# Nanobody mutations against an Enterococcus DUF3013 family protein

The starting design is a 113-residue nanobody (VHH) modelled on a DUF3013 family protein from Enterococcus, possibly a single domain of it. All structures here are predicted, and each effect comes from a computed rating of the interface, not from a measurement.

Target sequence: MKTNMLTYLDEALTKKIPDYDVALDWDTKNHTIEIILRLFAENKEKLAIDDAAGVESEEEIIEFEDGILLFNPQKSKFAEDDYLAVLPYEGKKGMSKAMLDGLVDYLKDVLDKGQSDLLDFLTDESAAVFELTFDNDVLFALMNSYKTKDGDNYIPYPAY

Starting nanobody: QVQLQESGGGLVQPGGSLRLSCAASGTRFRRNATGWYRQAPGKERELVASITRGGRLDYAESVEGRFTISRDNVKNTLYLQMNSLKPEDTAMYYCRDRFRRSWGQGTQVTVSS

A model of the two together, with the target as the first chain:
């Protein structure tokens, strides 16, 4: 299997984030790779309203989605506010292994906190908004910790 | 500061048409389930139409066949096309995503001769 940003991320996400729905979407025409993050929770308000007449009630699962966009600054077109974060890659050279490793480590934390926050939002009527939290400074600190091990090692953008 | 901007309401005669728009800045609510609601004076707010992330549509019985919800992901905008309008459609109309509990100012639709 040839190593590129898609295959590297797929393996790393599967290994480090097995408990969450994380998908990759490669848009060959716009030169982007999106990391799609999904969170699920039971709709407790619906469960609290339903009469306990039977066990088999139609269950409503709340689904939340957000995304991280890996983009080519020379070719990609997108609106930044459509994404949780947008991160550039360097054409065919791709992206540094340190950045990819830091991103995967950080996404586990983002999703763990997000899952907890989503459940809190669904059970606390005073909570006005649910959003994922993504702090670029935390990401870059993780990237820098891997940079000591990986140097300038790059993972190439997939060949088309 | 996320703000919802409903627009496109107005005064129309019975049988007329309007298209409502909902734009939001600084939010990704369009990636998730969203919908249109309405509230007539003295009545409770009710769901009119919804669209899921995957595009599944649901409509209140009173508007099915006359109203169409749609989403333009490029413009970050939710629409409600309202045709064959009736006096009972008179209400303040609101858009909302599932992950925000606040309501915008809404847009008034008045159907009267």
């Amino acid at each position: 299997m040839k190593t590129n940003m898609l295959t590297y991320l797929d393996e790393a996400l599967t290994k480090k984030i097995p408990d969450y729905d994380v998908a990759l979407d490669w848009d060959t025409k716009n030169h982007t790779i999106e990391i799609i993050l999904r969170l699920f929770a039971e709709n407790k308000e619906k469960l609290a309203i339903d009469d306990a007449a039977g066990v088999e009630s139609e269950e409503e699962i709340i689904e939340f989605e957000d995304g991280i966009l890996l983009f080519n600054p020379q070719k990609s077109k997108f609106a930044e506010d459509d994404y949780l974060a947008v991160l550039p890659y360097e054409g065919k050279k791709g992206m540094s292994k340190a950045m990819l490793d830091g991103l995967v480590d950080y996404l586990k934390d983002v999703l763990d906190k997000g899952q907890s926050d989503l459940l809190d939002f669904l059970t606390d009527e005073s909570a006005a908004v649910f959003e994922l939290t993504f702090d670029n400074d935390v990401l870059f600190a993780l990237m820098n910790s891997y940079k000591t091990k990986d140097g300038d090692n790059y993972i190439p953008y997939p060949a088309y | 500061q996320v703000q919802l901007q409903e627009s496109g309401g107005g005064l129309v005669q019975p049988g007329g048409s309007l298209r409502l728009s909902c734009a939001a800045s600084g939010t990704r609510f369009r990636r998730n389930a969203t919908g249109w609601y309405r509230q007539a004076p003295g009545k409770e707010r009710e769901l009119v139409a919804s669209i899921t992330r995957g595009g599944r549509l649901d409509y209140a019985e009173s508007v099915e066949g006359r109203f169409t919800i749609s989403r333009d992901n490029v413009k970050n905008t939710l629409y409600l096309q309202m045709n064959s309008l009736k006096p009972e459609d008179t209400a303040m109309y609101y858009c909302r995503d599932r992950f925000r509990r606040s309501w915008g100012q809404g847009t008034q639709v008045t159907v009267s001769s």

Numbering runs sequentially along each chain and follows no antibody scheme.

The nanobody sits on a strongly acidic surface. In CDR1, R28, R30 and R31 form salt bridges with the target's D66, D82, E34 and E65, while in CDR2, R53 pairs with the target's E63 and E65. CDR3 places F99 among hydrophobic target side chains, with R98, R100 and R101 beside it. Each new design is made from the best so far, the incumbent, and compared with it.

## R100S

R100, in CDR3, lies against the target's V129 and forms a salt bridge with its E131. With serine here, the design ranks far higher and becomes the incumbent.

S100 only grazes the target's F121, A128 and V129. The pose shifts: the binder's R28 leaves target D66 and D82 to pair with E131, and its R31 settles against target D81 and D82. A small side chain may let the nanobody seat itself better, which would outweigh giving up the original salt bridge.

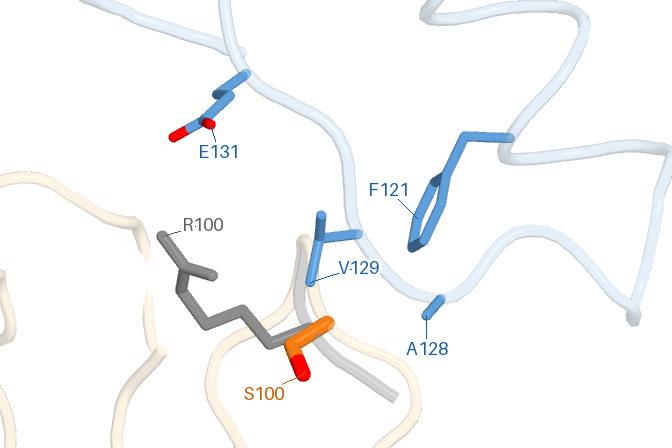
R100S near target F121, A128, V129 and E131, with the old side chain in gray, the new one in orange and target residues in blue. In every panel, a dashed line is a polar contact in that particular model; some don't hold up in repeat predictions, and the text doesn't count them.

## F99L

F99, in CDR3, packs among the target's I62, F64, L118 and F130, and its backbone hydrogen-bonds to that of F130. Leucine brings a large predicted loss.

The model finds no reliable placement for this nanobody, so there are no new contacts to read. Leucine is hydrophobic too, but probably lacks the size and flat ring that this patch accommodates.

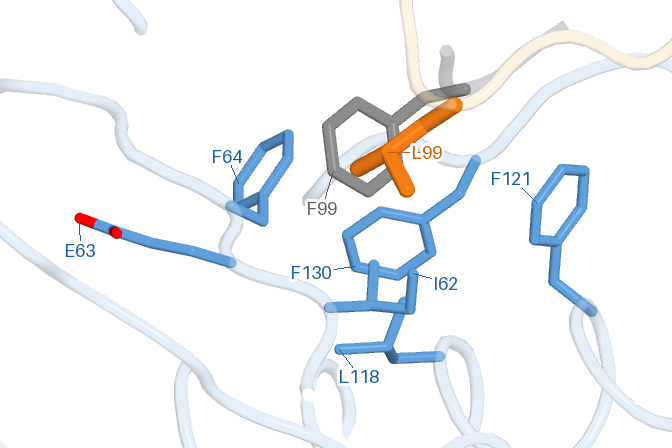
F99L with target I62, E63, F64, L118, F121 and F130.

## R53E, F99Y and R101E

R53, in CDR2, forms salt bridges with the target's E34 and E65, and F99 occupies the hydrophobic patch. R101, in CDR3, lies against target F121 and E125 and hydrogen-bonds to the backbone of F121, A127 and A128. The triple mutant ranks far lower.

Its pose is too uncertain to interpret. Two charge reversals facing an acidic surface are likely to be repulsive, and tyrosine adds a hydroxyl in nonpolar surroundings, but their separate effects are unknown.

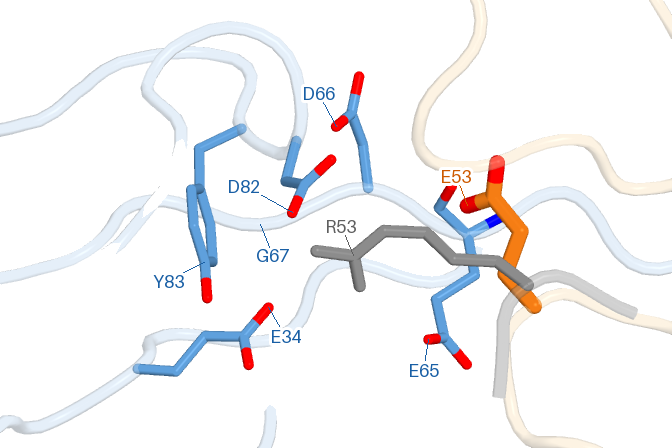
R53E, with the variant laid onto the earlier design's pose, near target E34, E65, D66 and D82.

## F99I

Isoleucine replaces the binder's ring that sits among target I62, F64, L118 and F130. The modelled interaction gets much weaker.

As with leucine, no dependable pose emerges. Two aliphatic replacements with the same outcome suggest that hydrophobicity alone is not enough at position 99.

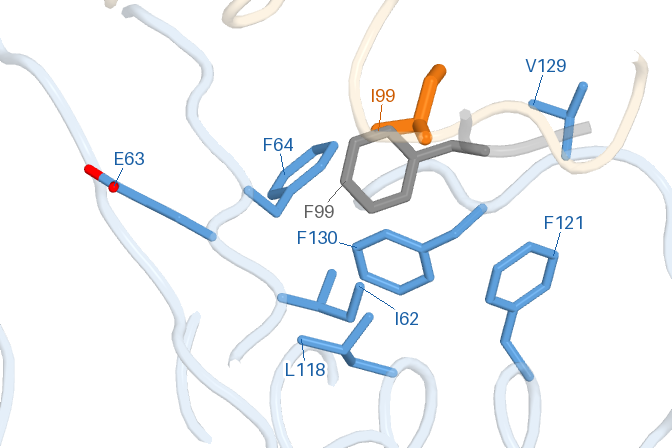
F99I among target I62, F64, L118, F121 and F130.

## G54Y

G54, in CDR2, makes only glancing contact with the target's E65. Tyrosine leaves the ranking essentially unchanged, and the incumbent stays.

Y54 hydrogen-bonds to target E34 and packs against E34, I36 and E65. The pose shifts, however: the binder's R53 trades its salt bridge with target E65 for one with D66, and its R31 loses contacts with target D81 and Y83. The gains and losses may cancel.

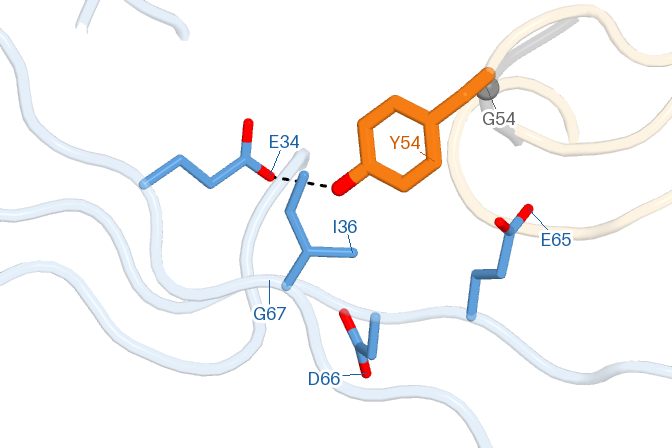
G54Y beside target E34, I36 and E65.

## T27R, F99L and S100Y

T27, in CDR1, brushes the target's D81. F99 sits in the hydrophobic patch, and S100 lightly touches target F121, A128 and V129. Mutating all three gives a large predicted loss.

The model cannot place this design with confidence. F99L alone does the same, so it could account for the result, and little can be learned about the other two mutations.

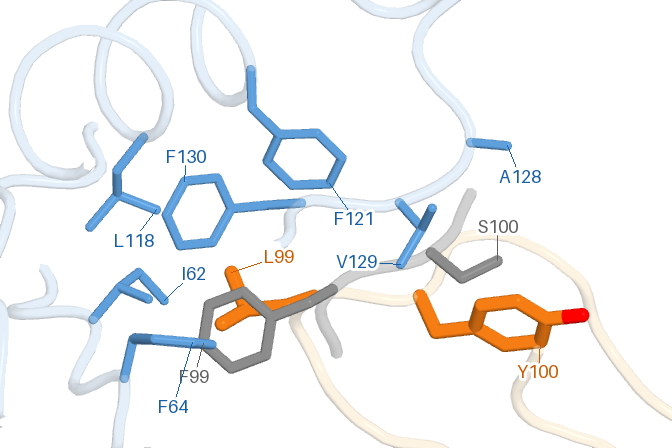
F99L and S100Y with target I62, F64, L118, F121, V129 and F130.

## R53N

Besides its salt bridges with target E34 and E65, the binder's R53 packs against E65 and D66 and hydrogen-bonds to the backbone of D82. The asparagine design ranks far lower.

N53 just skims target E63, F64 and E65. In a shifted pose, the binder's R31 takes over the salt bridges with E34 and E65, giving up its contacts with target D81, D82 and Y83. This acidic cluster seems to need arginine's reach and charge, and recruiting one from another loop does not make up the difference.

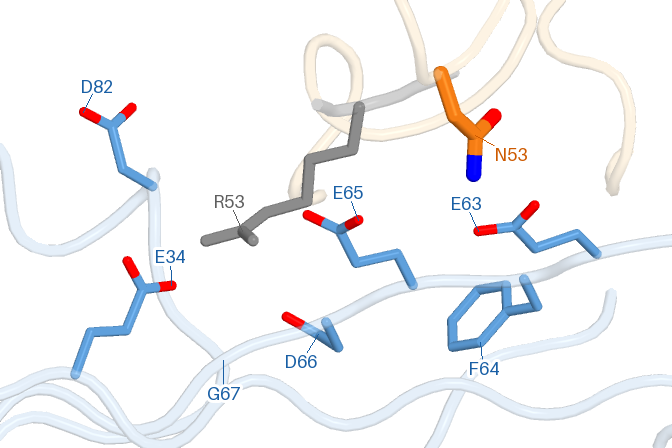
R53N near target E34, E63, E65, D66 and D82.

## R98G

R98, in CDR3, forms a salt bridge with the target's E60 and rests against its I62. With glycine, the modelled interaction becomes far weaker.

G98 has only faint contact with target A52 and A53. The pose moves, and the binder's R56 loses its salt bridge with target E63. Lost charge and packing are likely causes, and glycine may also loosen the loop right next to F99.

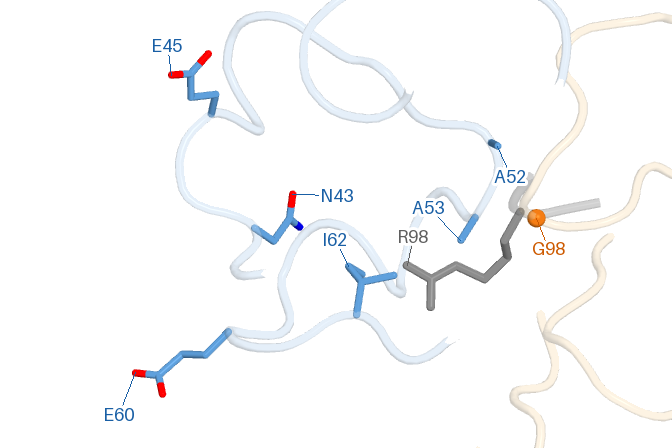
R98G with target A52, A53, E60 and I62.

## N32Y

N32, in CDR1, hardly reaches the target's F64 in the incumbent. Tyrosine gives a clear predicted gain, and this design, carrying R100S and N32Y, takes over.

Y32 packs against target F64, and the binder's R28 adds a hydrogen bond to the backbone of target F130. The larger ring probably extends the hydrophobic contact around F99, which also touches F64.

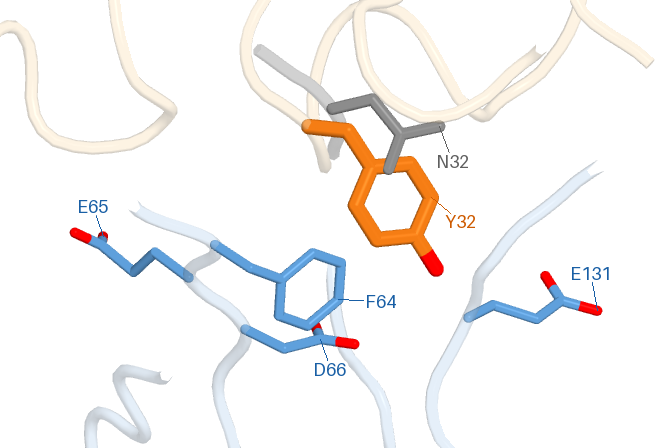
N32Y beside target F64, E65, D66 and E131.

## T52Y, G54Y and D97L

In CDR2, T52 lightly touches the target's E63, and the backbone of G54 hydrogen-bonds to its E65. D97, in CDR3, has no steady contact with the target. The combination ranks higher, and all three mutations join the incumbent.

Y52 hydrogen-bonds to target E59 and packs against E63 and E65. Y54 again hydrogen-bonds to target E34 and lies against E34, I36 and E65, while L97 still makes no steady contact. The pose shifts, moving the binder's R28 from target E131 to D82 and bringing its Y32 against E131.

Tyrosine plausibly suits these glutamates because its ring can cover their carbon chains while its hydroxyl bonds to a carboxylate. No single mutation can be credited, especially as G54Y alone was neutral in an earlier background.

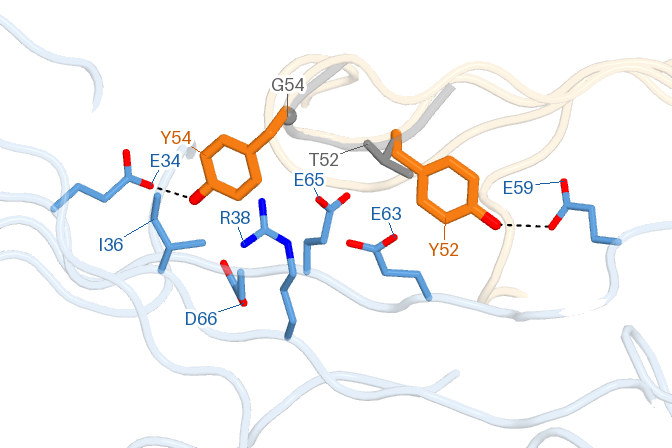
T52Y and G54Y with target E34, I36, E59, E63 and E65.

## Y32N, Y54S and F99W

The binder's Y32 packs against target F64 and E131, its Y54 against E34, I36 and E65, and its F99 against I62, E63, F64, L118, F121 and F130. Changing the three rings together produces a large predicted loss.

N32 has no lasting contact, and S54 only grazes target E65. W99 keeps the same partners as phenylalanine, including the backbone bond to target F130. Removing the two tyrosines could explain the drop, though a cost from tryptophan cannot be excluded.

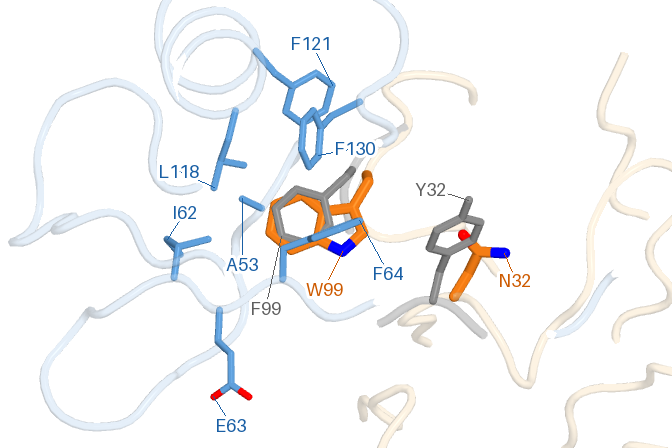
F99W and Y32N with target I62, F64, L118, F121 and F130.

## Y54F

The binder's Y54 hydrogen-bonds to target E34, and phenylalanine removes just the hydroxyl. The design ranks lower.

F54 still packs against target I36 and E65, but both the hydrogen bond and the packing with E34 are gone. The hydroxyl therefore appears to contribute in this background.

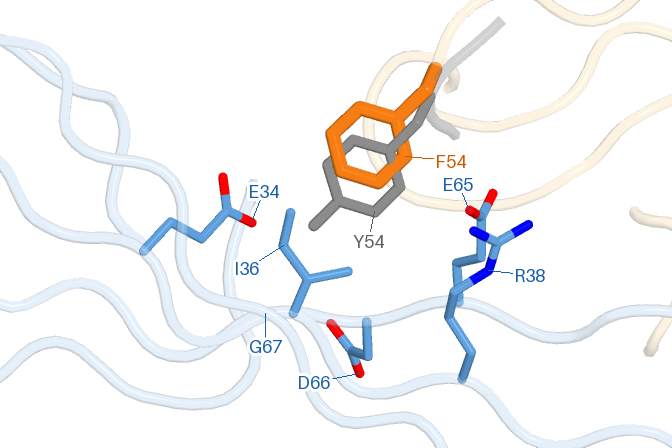
Y54F near target E34, I36 and E65.

## Y54W, R96S and S100F

Y54 bonds to target E34. In CDR3, R96 forms a salt bridge with target D51, and S100 sits lightly by target F121, A128 and V129. The modelled interaction is much weaker with these three mutations.

W54 packs against target D25, E34 and I36, and its backbone bonds to E65, but the hydrogen bond to E34 is lost. S96 has no steady contact, and F100 rests on target V129. The missing hydroxyl, the lost salt bridge and the bulk at position 100 could each play a part.

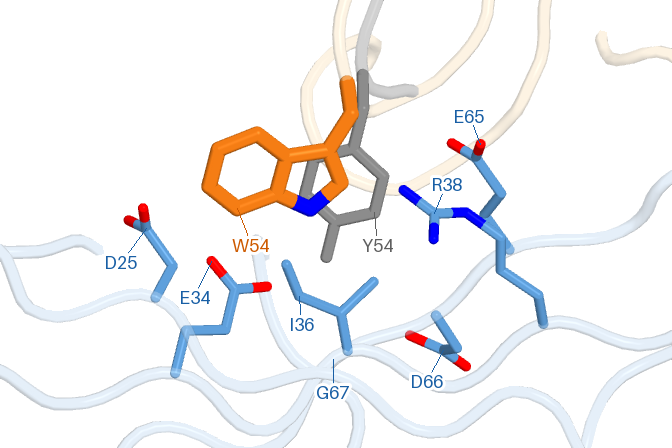
Y54W with target D25, E34, I36 and E65.

## Y32L, R53M and S100R

The binder's Y32 lies against target F64 and E131, its R53 now pairs with target E34 and D66, and its S100 makes only light contacts. This design ranks far below the incumbent.

L32 scarcely touches target F64, and M53 scarcely touches E65. R100 regains its salt bridge with target E131, the pose shifts, and the binder's R31 again moves to target E34 and E65. The result fits the earlier single mutations at all three positions, but the loss cannot be divided among them.

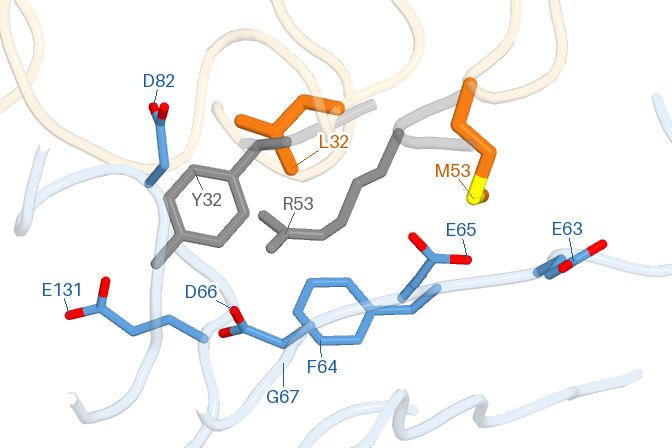
R53M and Y32L with target F64, E65, D66, D82 and E131.

## S100T

The binder's S100 grazes target F121, A128 and V129, and threonine adds one methyl group. The outcome is a predicted loss.

T100 touches the same residues just as lightly, so its own contacts do not explain the drop. Elsewhere, the binder's R28 loses its salt bridge with target D82, and its Y32 comes off target E131. The branched side chain may subtly alter how CDR3 sits.

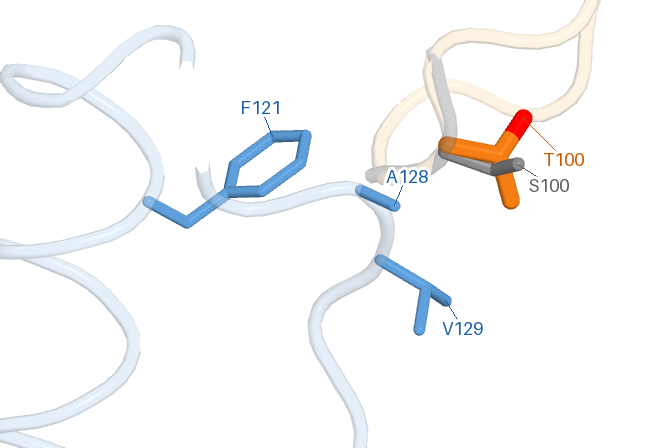
S100T beside target F121, A128 and V129.

## The best design and what the target favors

The best design carries N32Y, T52Y, G54Y, D97L and R100S. It ranks far higher than the start, and its interface is predicted with confidence.

Final nanobody: QVQLQESGGGLVQPGGSLRLSCAASGTRFRRYATGWYRQAPGKERELVASIYRYGRLDYAESVEGRFTISRDNVKNTLYLQMNSLKPEDTAMYYCRLRFSRSWGQGTQVTVSS

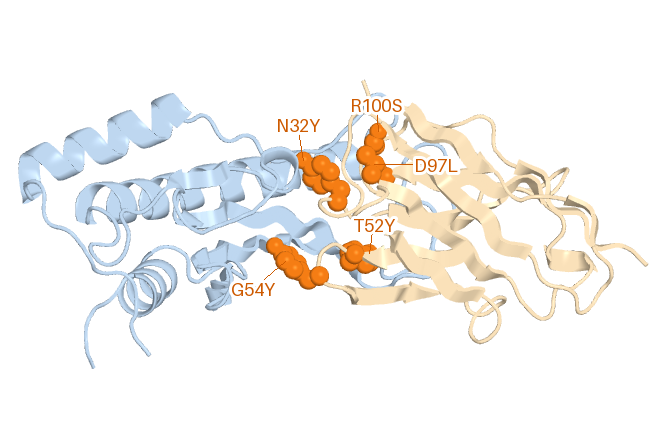
The whole final complex, with the target in pale blue, the binder in pale orange and the side chains that differ from the start as orange spheres.

The predictions favor an aromatic anchor surrounded by positive charge. Binder position 99 is best kept as phenylalanine, set among target I62, F64, L118, F121 and F130. Arginine is favored at position 53, facing target E34 and D66, and at position 98, which ends up paired with target D50 and E59. The binder's R28, R30, R31, R56, R96 and R101 also form salt bridges, although none is tested alone.

Tyrosine is favored at binder position 32, against target F64, and at position 54, where its hydroxyl reaches target E34. Y52 fits over the target's glutamates, but it and L97 are supported only as part of a combination. Position 100 does best with serine, even though arginine can form a salt bridge there.

The predictions argue against leucine or isoleucine at binder position 99, short neutral replacements for R53 or R98, removing the Y54 hydroxyl, and enlarging S100. Acidic replacements for the interface arginines also look unpromising, though that rests on general chemistry and one combined design.